# Reading a nanobody interface, swap by swap

The surface this nanobody covers lies mostly on the C-terminal tail of its target, a bacterial GIY-YIG nuclease family protein, and extends onto neighboring helices and strands. Every structure and outcome here is a model's prediction, plausible but untested by experiment.

Target: MARAFYVYILASETRELYVGITNNLARRLVQHRDGTDPYRYVFRHATTRLVHVETAGEARDAIQREKQLKGWTRRRKLALIEETNPAWDDLTVAWRIL

Starting nanobody: QVQLVESGGGLVQAGGSLTLSCVASGRTSGILRMGWFRQAPGKEREFVAAILLVADLLNYADSVKGRFTISRDDAKNTVYLQMNSLKPEETAVYYCAARSLIRSRGGSRSVDYWGQGTQVTVSS

Folding the sequences together gives this model.
Amino acid sequence: MARAFYVYILASETRELYVGITNNLARRLVQHRDGTDPYRYVFRHATTRLVHVETAGEARDAIQREKQLKGWTRRRKLALIEETNPAWDDLTVAWRIL
Amino acid sequence: QVQLVESGGGLVQAGGSLTLSCVASGRTSGILRMGWFRQAPGKEREFVAAILLVADLLNYADSVKGRFTISRDDAKNTVYLQMNSLKPEETAVYYCAARSLIRSRGGSRSVDYWGQGTQVTVSS
């Protein structure tokens, strides 16, 4: 894959949300699950389900988008997730037939 | 809206290899995930492998990890399943699937599209 940056949203089972950015999504998701997340927000809220992903070609675009999403209300973040992942699938697990 | 066409199935000896291909056409811009399922006679369709297109995030059934590889060629709207070290119990019809986003009256909805399937037969 070409160099890409990802802006993503994790959710807990109670739909508590975490917005993050990375250039290596697979590695970052392992860190969140293994409890090695240096930012610690995921530990406090058990937000381990990947519910939304966006790609940016440059770090600055991804940073700007992350800041934008973090500034959104919870309602607005939920609306984005419902638009792109209405089933609320965890995008890291086996595909469940609808 | 989305059409999926598989190819590459056939007869192979146990321990052998095959590569399946799936070409997507139609409204492909809404596709979020593509993947492979298989269905042996008398059994339910089961998950094999998938790729999250936006991030190339891969997922495999435990039974195929290390032997199967999913990949894609964006220029050809094609997803591949490289199957190595095939076992007789992997005899099945293999289906390509695409999870796509569509709008509905209640908001956006996910829909799964399926190919016609390709037969893979692994002889002992």

Residues are numbered sequentially along each chain, not by an antibody scheme. Every swap is in the binder, whose variable loops are CDR1, CDR2 and CDR3. Each round is compared with the running best, initially the starting design.

## Round 1: leucine 32 to valine

Q: Is predicted binding increased, decreased or unchanged by leucine 32 to valine?

A: Increased. In CDR1, Leu32 only grazes the target's Thr84, and the shorter valine makes no lasting contact. The binder's Arg33 gains packing on target Leu91, so trimming its neighbor may help it settle. Val32 is carried forward.

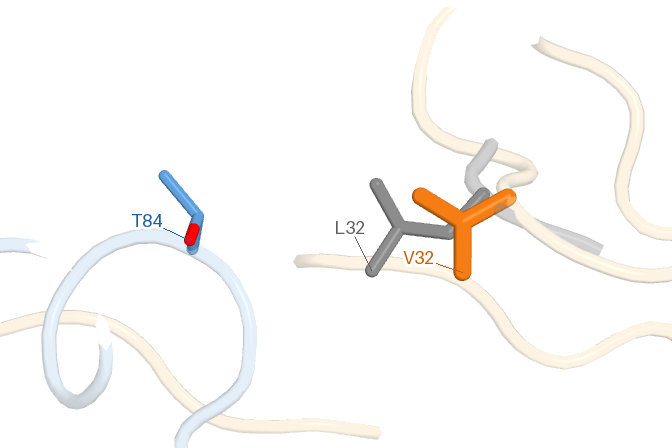
Leucine 32 to valine near target Thr84, with the old side chain gray, the new one orange and the target blue. Each close-up shows one of several predicted models, with close polar atoms joined by dashes; only those that persist from model to model count as bonds in the text.

## Round 2: valine 32 to glutamine, leucine 101 to alanine

Q: Do valine 32 to glutamine and leucine 101 to alanine make a better binder?

A: No, a worse one is predicted. Gln32 merely brushes the target's Thr84 and Leu91. In CDR3, Leu101 rests against target Thr84 and Pro86, which alanine scarcely reaches, and the binder shifts. Lost nonpolar contact is a plausible cause, but this round cannot separate the swaps.

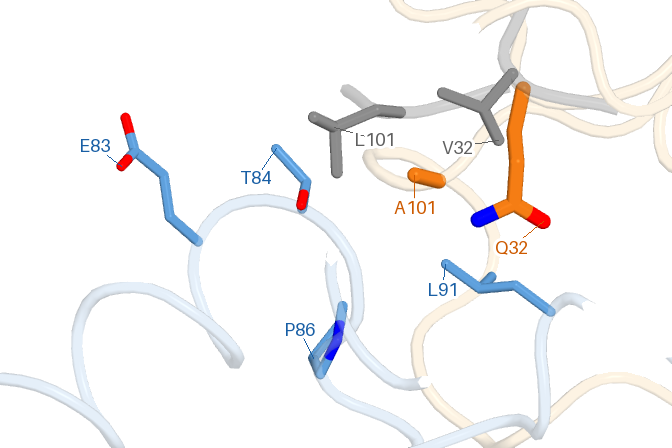
Leucine 101 to alanine and valine 32 to glutamine, with target Glu83, Thr84, Pro86 and Leu91.

## Round 3: leucine 101 to phenylalanine, serine 110 to tyrosine

Q: With leucine 101 to phenylalanine and serine 110 to tyrosine, is modelled binding tightened or loosened?

A: Loosened, by the look of it. Phe101 leaves the target's Thr84 and Pro86 for its His52 and Glu54. Tyr110, replacing a marginal CDR3 contact, hydrogen-bonds to the backbone of target Val53 and lies against Thr84 and Leu91. The binder moves, perhaps to accommodate two rings, and its Arg33 and Leu52 lose their packing on target Leu91.

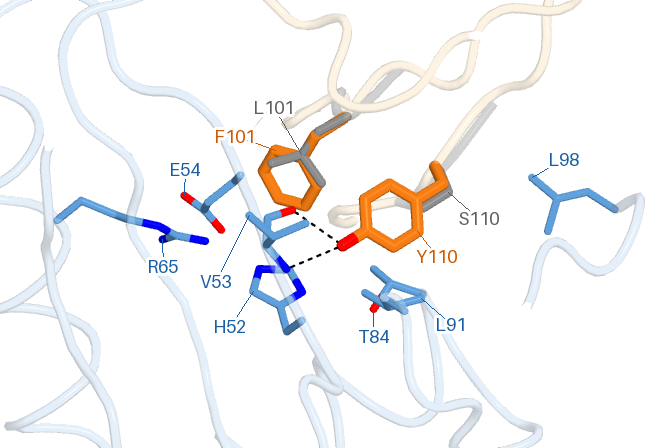
Leucine 101 to phenylalanine and serine 110 to tyrosine, the old binder overlaid on the new pose, with target His52, Val53, Glu54, Thr84 and Leu91.

## Round 4: aspartate 112 to asparagine

Q: How would you classify the effect of aspartate 112 to asparagine on predicted binding?

A: Greatly decreased. Asp112 in CDR3 packs against the target's Leu98 and hydrogen-bonds to its backbone, whereas asparagine only skims target Trp95 and Ile97. The binder's Arg99 also loses its hydrogen bond to the backbone of target Arg96. The two side chains are similar in size, so the carboxylate probably matters.

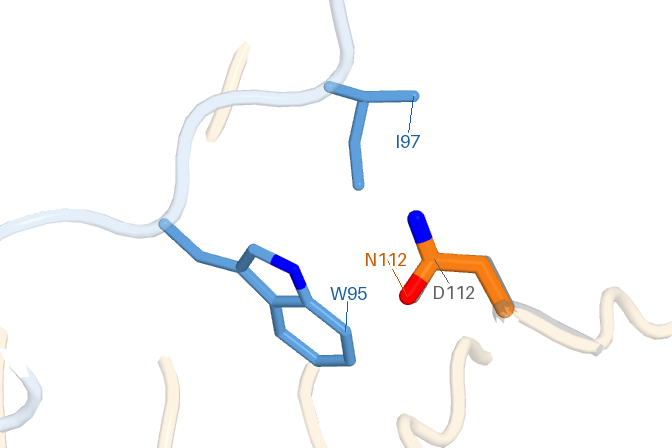
Aspartate 112 to asparagine, the old binder overlaid on the new pose, with target Trp95 and Ile97.

## Round 5: arginine 33 to glutamate

Q: Does arginine 33 to glutamate improve the binder?

A: No, it is predicted to be far worse. Arg33 in CDR1 lies against the target's Leu91 and Trp95 and hydrogen-bonds to the backbone of Val93. With glutamate, the model finds no reliable placement. A shorter, negative side chain cannot donate that bond and may be repelled by target Asp89.

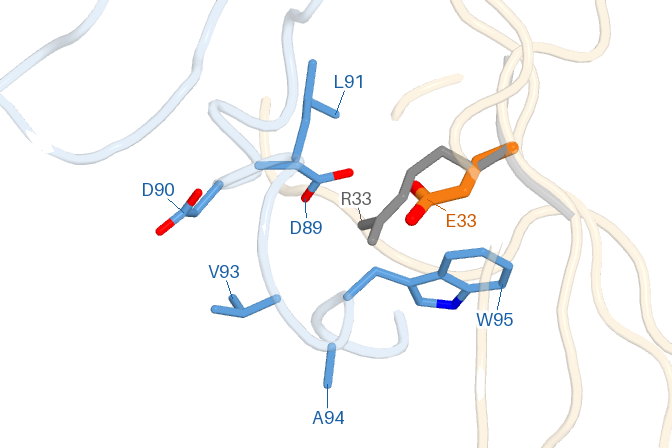
Arginine 33 to glutamate, overlaid on the earlier pose, with target Asp89, Leu91, Val93 and Trp95.

## Round 6: asparagine 59 to histidine, arginine 103 to asparagine

Q: Do asparagine 59 to histidine and arginine 103 to asparagine tighten or loosen binding?

A: They loosen it sharply in the prediction, leaving the binder's position uncertain. Asn59 in CDR2 hydrogen-bonds to the backbone of target Leu91 and touches Thr92 and Val93, where a ring may fit poorly. Arg103 in CDR3 forms a salt bridge with target Glu83, which neutral asparagine cannot replace. Either swap could be responsible.

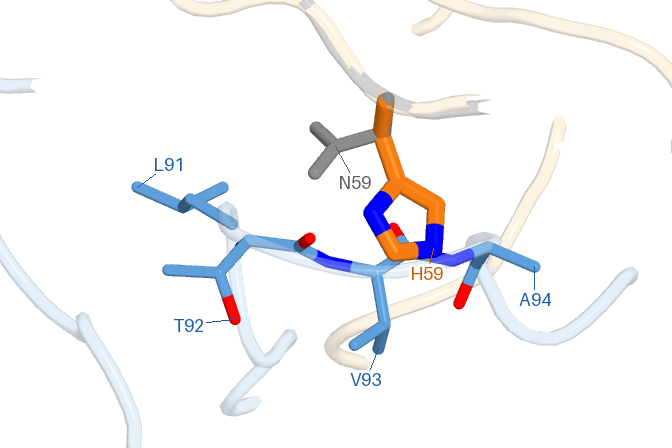
Asparagine 59 to histidine, overlaid on the earlier pose, with target Leu91, Thr92, Val93 and Ala94.

## Round 7: leucine 101 to methionine

Q: Does leucine 101 to methionine increase predicted binding, decrease it or leave it unchanged?

A: It decreases it greatly. Methionine keeps the contact with target Thr84 but loses Pro86, and packing on the target's Leu29, Leu91 and Thr92 is lost elsewhere. Both side chains are nonpolar, so leucine's branched shape seems to count.

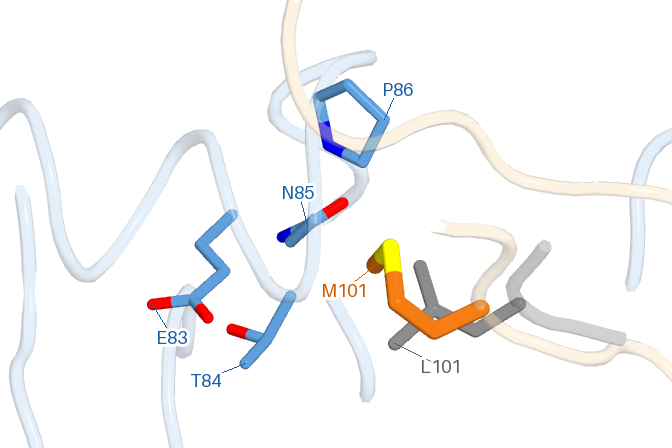
Leucine 101 to methionine, with target Glu83, Thr84, Asn85 and Pro86.

## Round 8: valine 32 to glutamine, arginine 109 to glutamate

Q: Is the binder better with valine 32 to glutamine and arginine 109 to glutamate?

A: Yes, the model predicts so. Where valine has no steady contact, Gln32's longer, polar side chain hydrogen-bonds to the backbone of target Thr84. Position 109 in CDR3 just grazes target Pro86 before and after its charge reversal. The new bond is an appealing explanation, but neither swap is tested alone. Both join the running best.

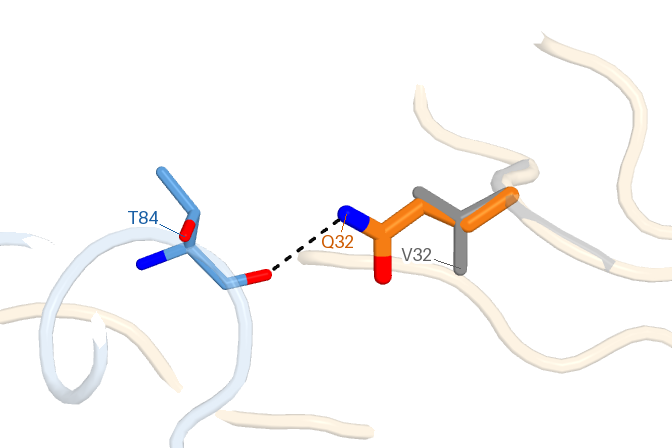
Valine 32 to glutamine, with target Thr84.

## Round 9: leucine 101 to alanine

Q: With leucine 101 to alanine alone, is modelled binding tighter or looser?

A: Much looser. Alanine gives up the target's Pro86 and hardly reaches Thr84. The binder shifts, and although its Glu109 gains a salt bridge with target Arg96, its Gln32 and Arg99 lose hydrogen bonds to the target's backbone. Leucine appears to hold the wider interface in position.

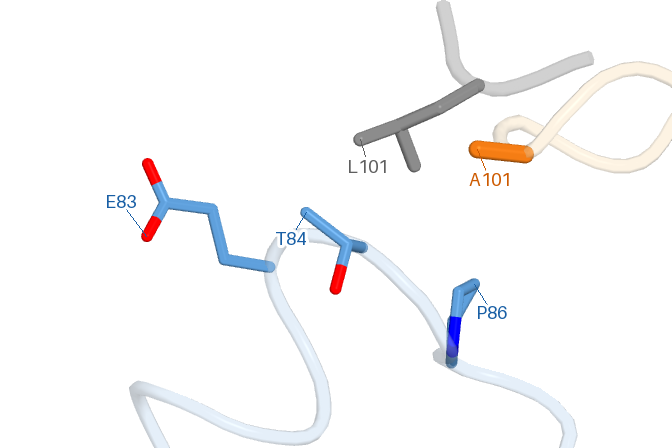
Leucine 101 to alanine, with target Glu83, Thr84 and Pro86.

## Round 10: leucine 101 to alanine, serine 108 to histidine

Q: How does predicted binding respond to leucine 101 to alanine with serine 108 to histidine?

A: It decreases greatly. Ser108 in CDR3 hydrogen-bonds to the backbone of target Glu83 and touches Pro86, while the bulkier histidine holds no stable contact. Ala101 again barely meets target Thr84, and the binder moves. Since alanine alone is already very costly, histidine's share is unclear.

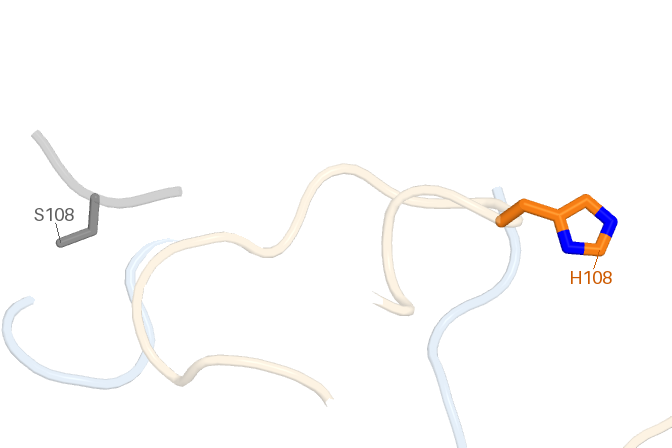
Serine 108 to histidine, the old binder overlaid on the new pose, with no target residue near enough to draw.

## Round 11: serine 110 to arginine

Q: Does serine 110 to arginine make a better binder?

A: No, a far worse one is predicted. Serine only brushes the target's Pro86, Ala87 and Leu98. Arginine forms a salt bridge with target Asp89, but the binder's Arg99 and Asp112 both lose hold of target Leu98. The large side chain may disturb a more valuable grip than the one it adds.

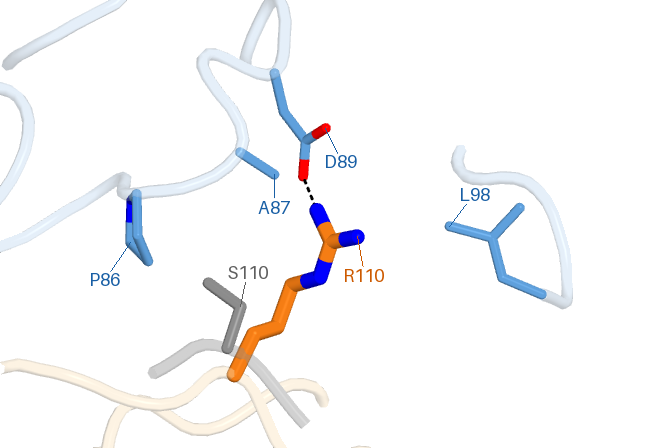
Serine 110 to arginine, with target Pro86, Ala87, Asp89 and Leu98.

## Round 12: alanine 55 to leucine, leucine 57 to aspartate

Q: With alanine 55 to leucine and leucine 57 to aspartate, does binding tighten or loosen?

A: It loosens severely in the model, with no dependable arrangement of the complex. In CDR2, Ala55 sits against target Tyr6, and Leu57 against target Ala26, Leu29 and Thr92. Leucine might crowd the first spot, or aspartate might bury a charge in the largely nonpolar second.

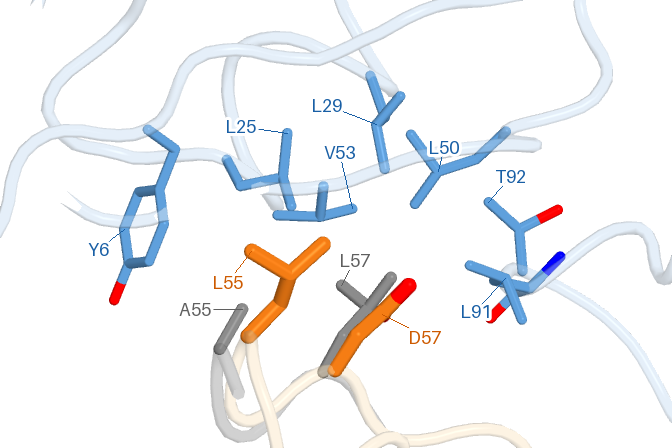
Alanine 55 to leucine and leucine 57 to aspartate, overlaid on the earlier pose, with target Tyr6, Leu25, Leu29 and Thr92.

## Round 13: glycine 35 to valine

Q: Is predicted binding increased, decreased or unchanged by glycine 35 to valine?

A: Greatly decreased. Gly35 in CDR1 makes only faint contact with the target's Trp95, yet with valine the model cannot place the binder with confidence. Glycine probably helps by leaving room for the tryptophan ring.

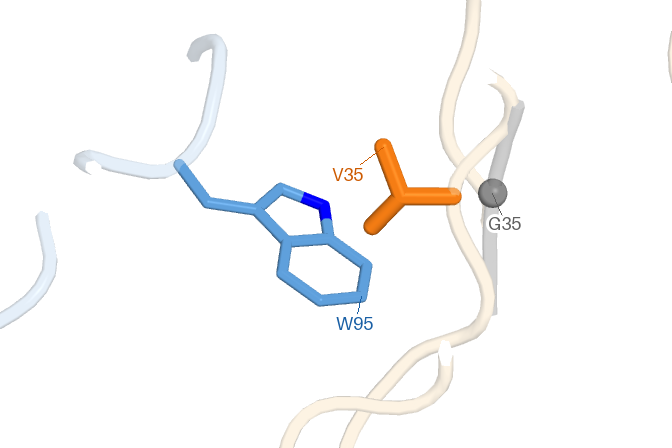
Glycine 35 to valine, overlaid on the earlier pose, with target Trp95.

## Round 14: alanine 50 to phenylalanine, valine 54 to isoleucine

Q: Do alanine 50 to phenylalanine and valine 54 to isoleucine improve the binder?

A: No, the prediction is far worse, and no convincing pose emerges. In CDR2, Ala50 touches the target's Trp95, and Val54 its Val53 and Thr55. Both swaps add bulk to existing contacts. Phenylalanine crowding the tryptophan is the likelier culprit, though that is not isolated.

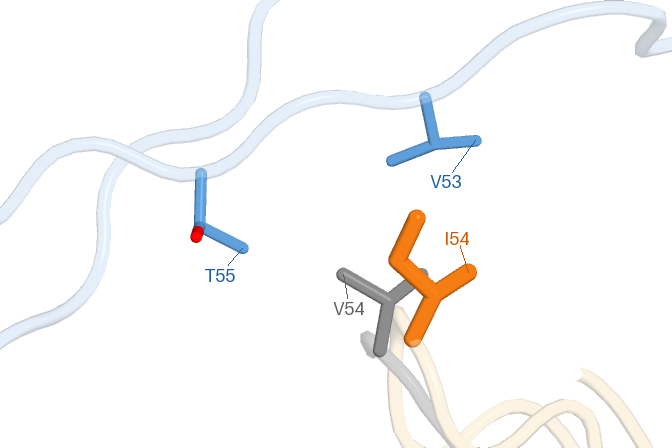
Valine 54 to isoleucine, overlaid on the earlier pose, with target Val53 and Thr55.

## Round 15: arginine 33 to lysine, asparagine 59 to methionine

Q: With arginine 33 to lysine and asparagine 59 to methionine, is modelled binding tightened or loosened?

A: Loosened, and by a lot. Lysine keeps arginine's charge and its contacts with target Leu91, Val93 and Trp95, even adding a backbone hydrogen bond to Leu91. Met59 touches target Thr92, whereas Asn59 in the running best touches Val93. These contacts do not explain so large a drop.

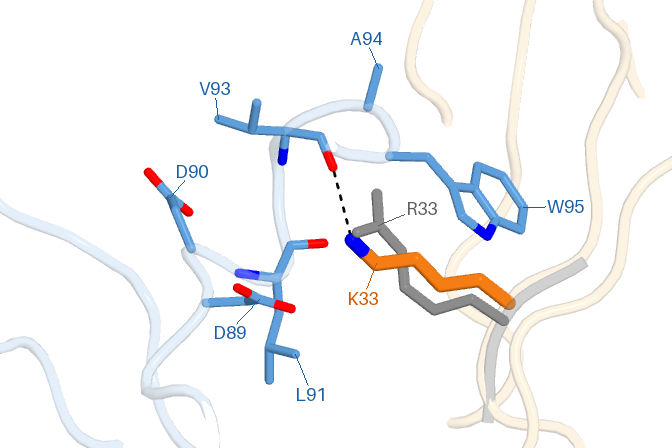
Arginine 33 to lysine, with target Asp89, Leu91, Val93 and Trp95.

## Round 16: leucine 57 to tryptophan, serine 108 to asparagine

Q: How would you classify predicted binding after leucine 57 to tryptophan and serine 108 to asparagine?

A: Greatly decreased. Trp57 meets the same target residues as leucine: Ala26, Leu29 and Thr92. Asn108 keeps the bond to target Glu83 but loses Pro86. Farther off, the binder's Arg99 and Asp112 lose contacts with the target's tail, suggesting that extra bulk at one or both positions strains the fit.

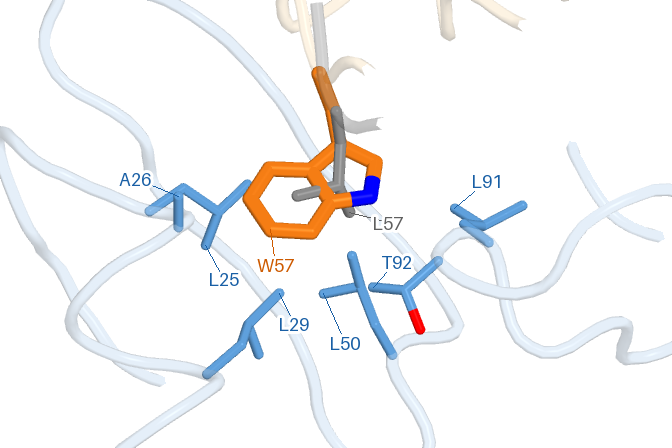
Leucine 57 to tryptophan, with target Ala26, Leu29, Leu91 and Thr92.

## Round 17: asparagine 59 to threonine

Q: Does asparagine 59 to threonine make this a better binder?

A: Yes, by the prediction it does. In the running best, Asn59 only rests on target Val93. Threonine keeps that contact, packs against target Thr92 and hydrogen-bonds to its backbone. A hydroxyl and a methyl on a short side chain seem well matched to this stretch. Thr59 is carried forward.

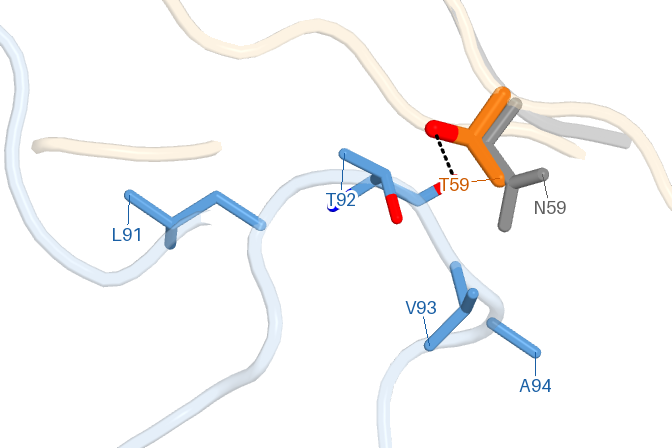
Asparagine 59 to threonine, with target Leu91, Thr92, Val93 and Ala94.

## Round 18: leucine 101 to alanine

Q: With Thr59 in place, does leucine 101 to alanine tighten or loosen modelled binding?

A: It loosens it greatly. Alanine still touches the target's Thr84 but loses Pro86. The binder shifts, its Thr59 stops packing on target Thr92, and its Arg99 lets go of target Arg96 and Leu98. Threonine apparently cannot make up for the missing leucine.

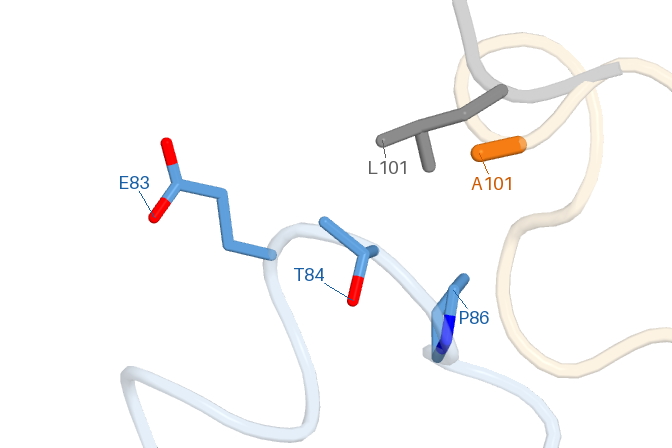
Leucine 101 to alanine, with target Glu83, Thr84 and Pro86.

## What this target wants

The best design overall comes from round 17 and differs from the start by leucine 32 to glutamine, asparagine 59 to threonine and arginine 109 to glutamate. Its interface is modelled with confidence, and it is predicted to bind far better than the starting nanobody.

Final nanobody: QVQLVESGGGLVQAGGSLTLSCVASGRTSGIQRMGWFRQAPGKEREFVAAILLVADLLTYADSVKGRFTISRDDAKNTVYLQMNSLKPEETAVYYCAARSLIRSRGGSESVDYWGQGTQVTVSS

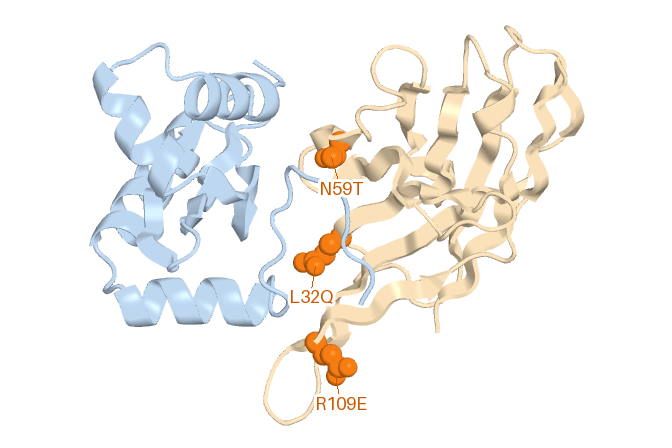
The whole final complex, with the target pale blue, the binder pale orange and the side chains changed from the start as orange spheres.

The predictions favor a close fit around the target's Trp95. The binder's Arg33, Phe37, Ala50, Ala97 and Arg99 surround it, and Gly35 appears to leave it room. Binder Phe37 and Trp114 cover target Ile97, while Asp112 holds Leu98.

They favor polar side chains that reach the target's backbone: binder Gln32 to Thr84, Arg33 to Val93, Thr59 to Thr92, Arg99 to Arg96 and Ser108 to Glu83. Binder Arg99 and Arg103 supply positive charges for target Asp89 and Glu83. Among the nonpolar contacts, they favor leucine at binder position 101, spanning target Thr84 and Pro86, and retain the modest side chains at 54, 55 and 57, though these are only varied in paired swaps.

They disfavor a negative charge at binder position 33, loss of the charge at 112, added bulk at 35 or 110, and every replacement tried for Leu101. A new salt bridge or hydrogen bond is not enough when the modelled grip on the target's tail suffers for it.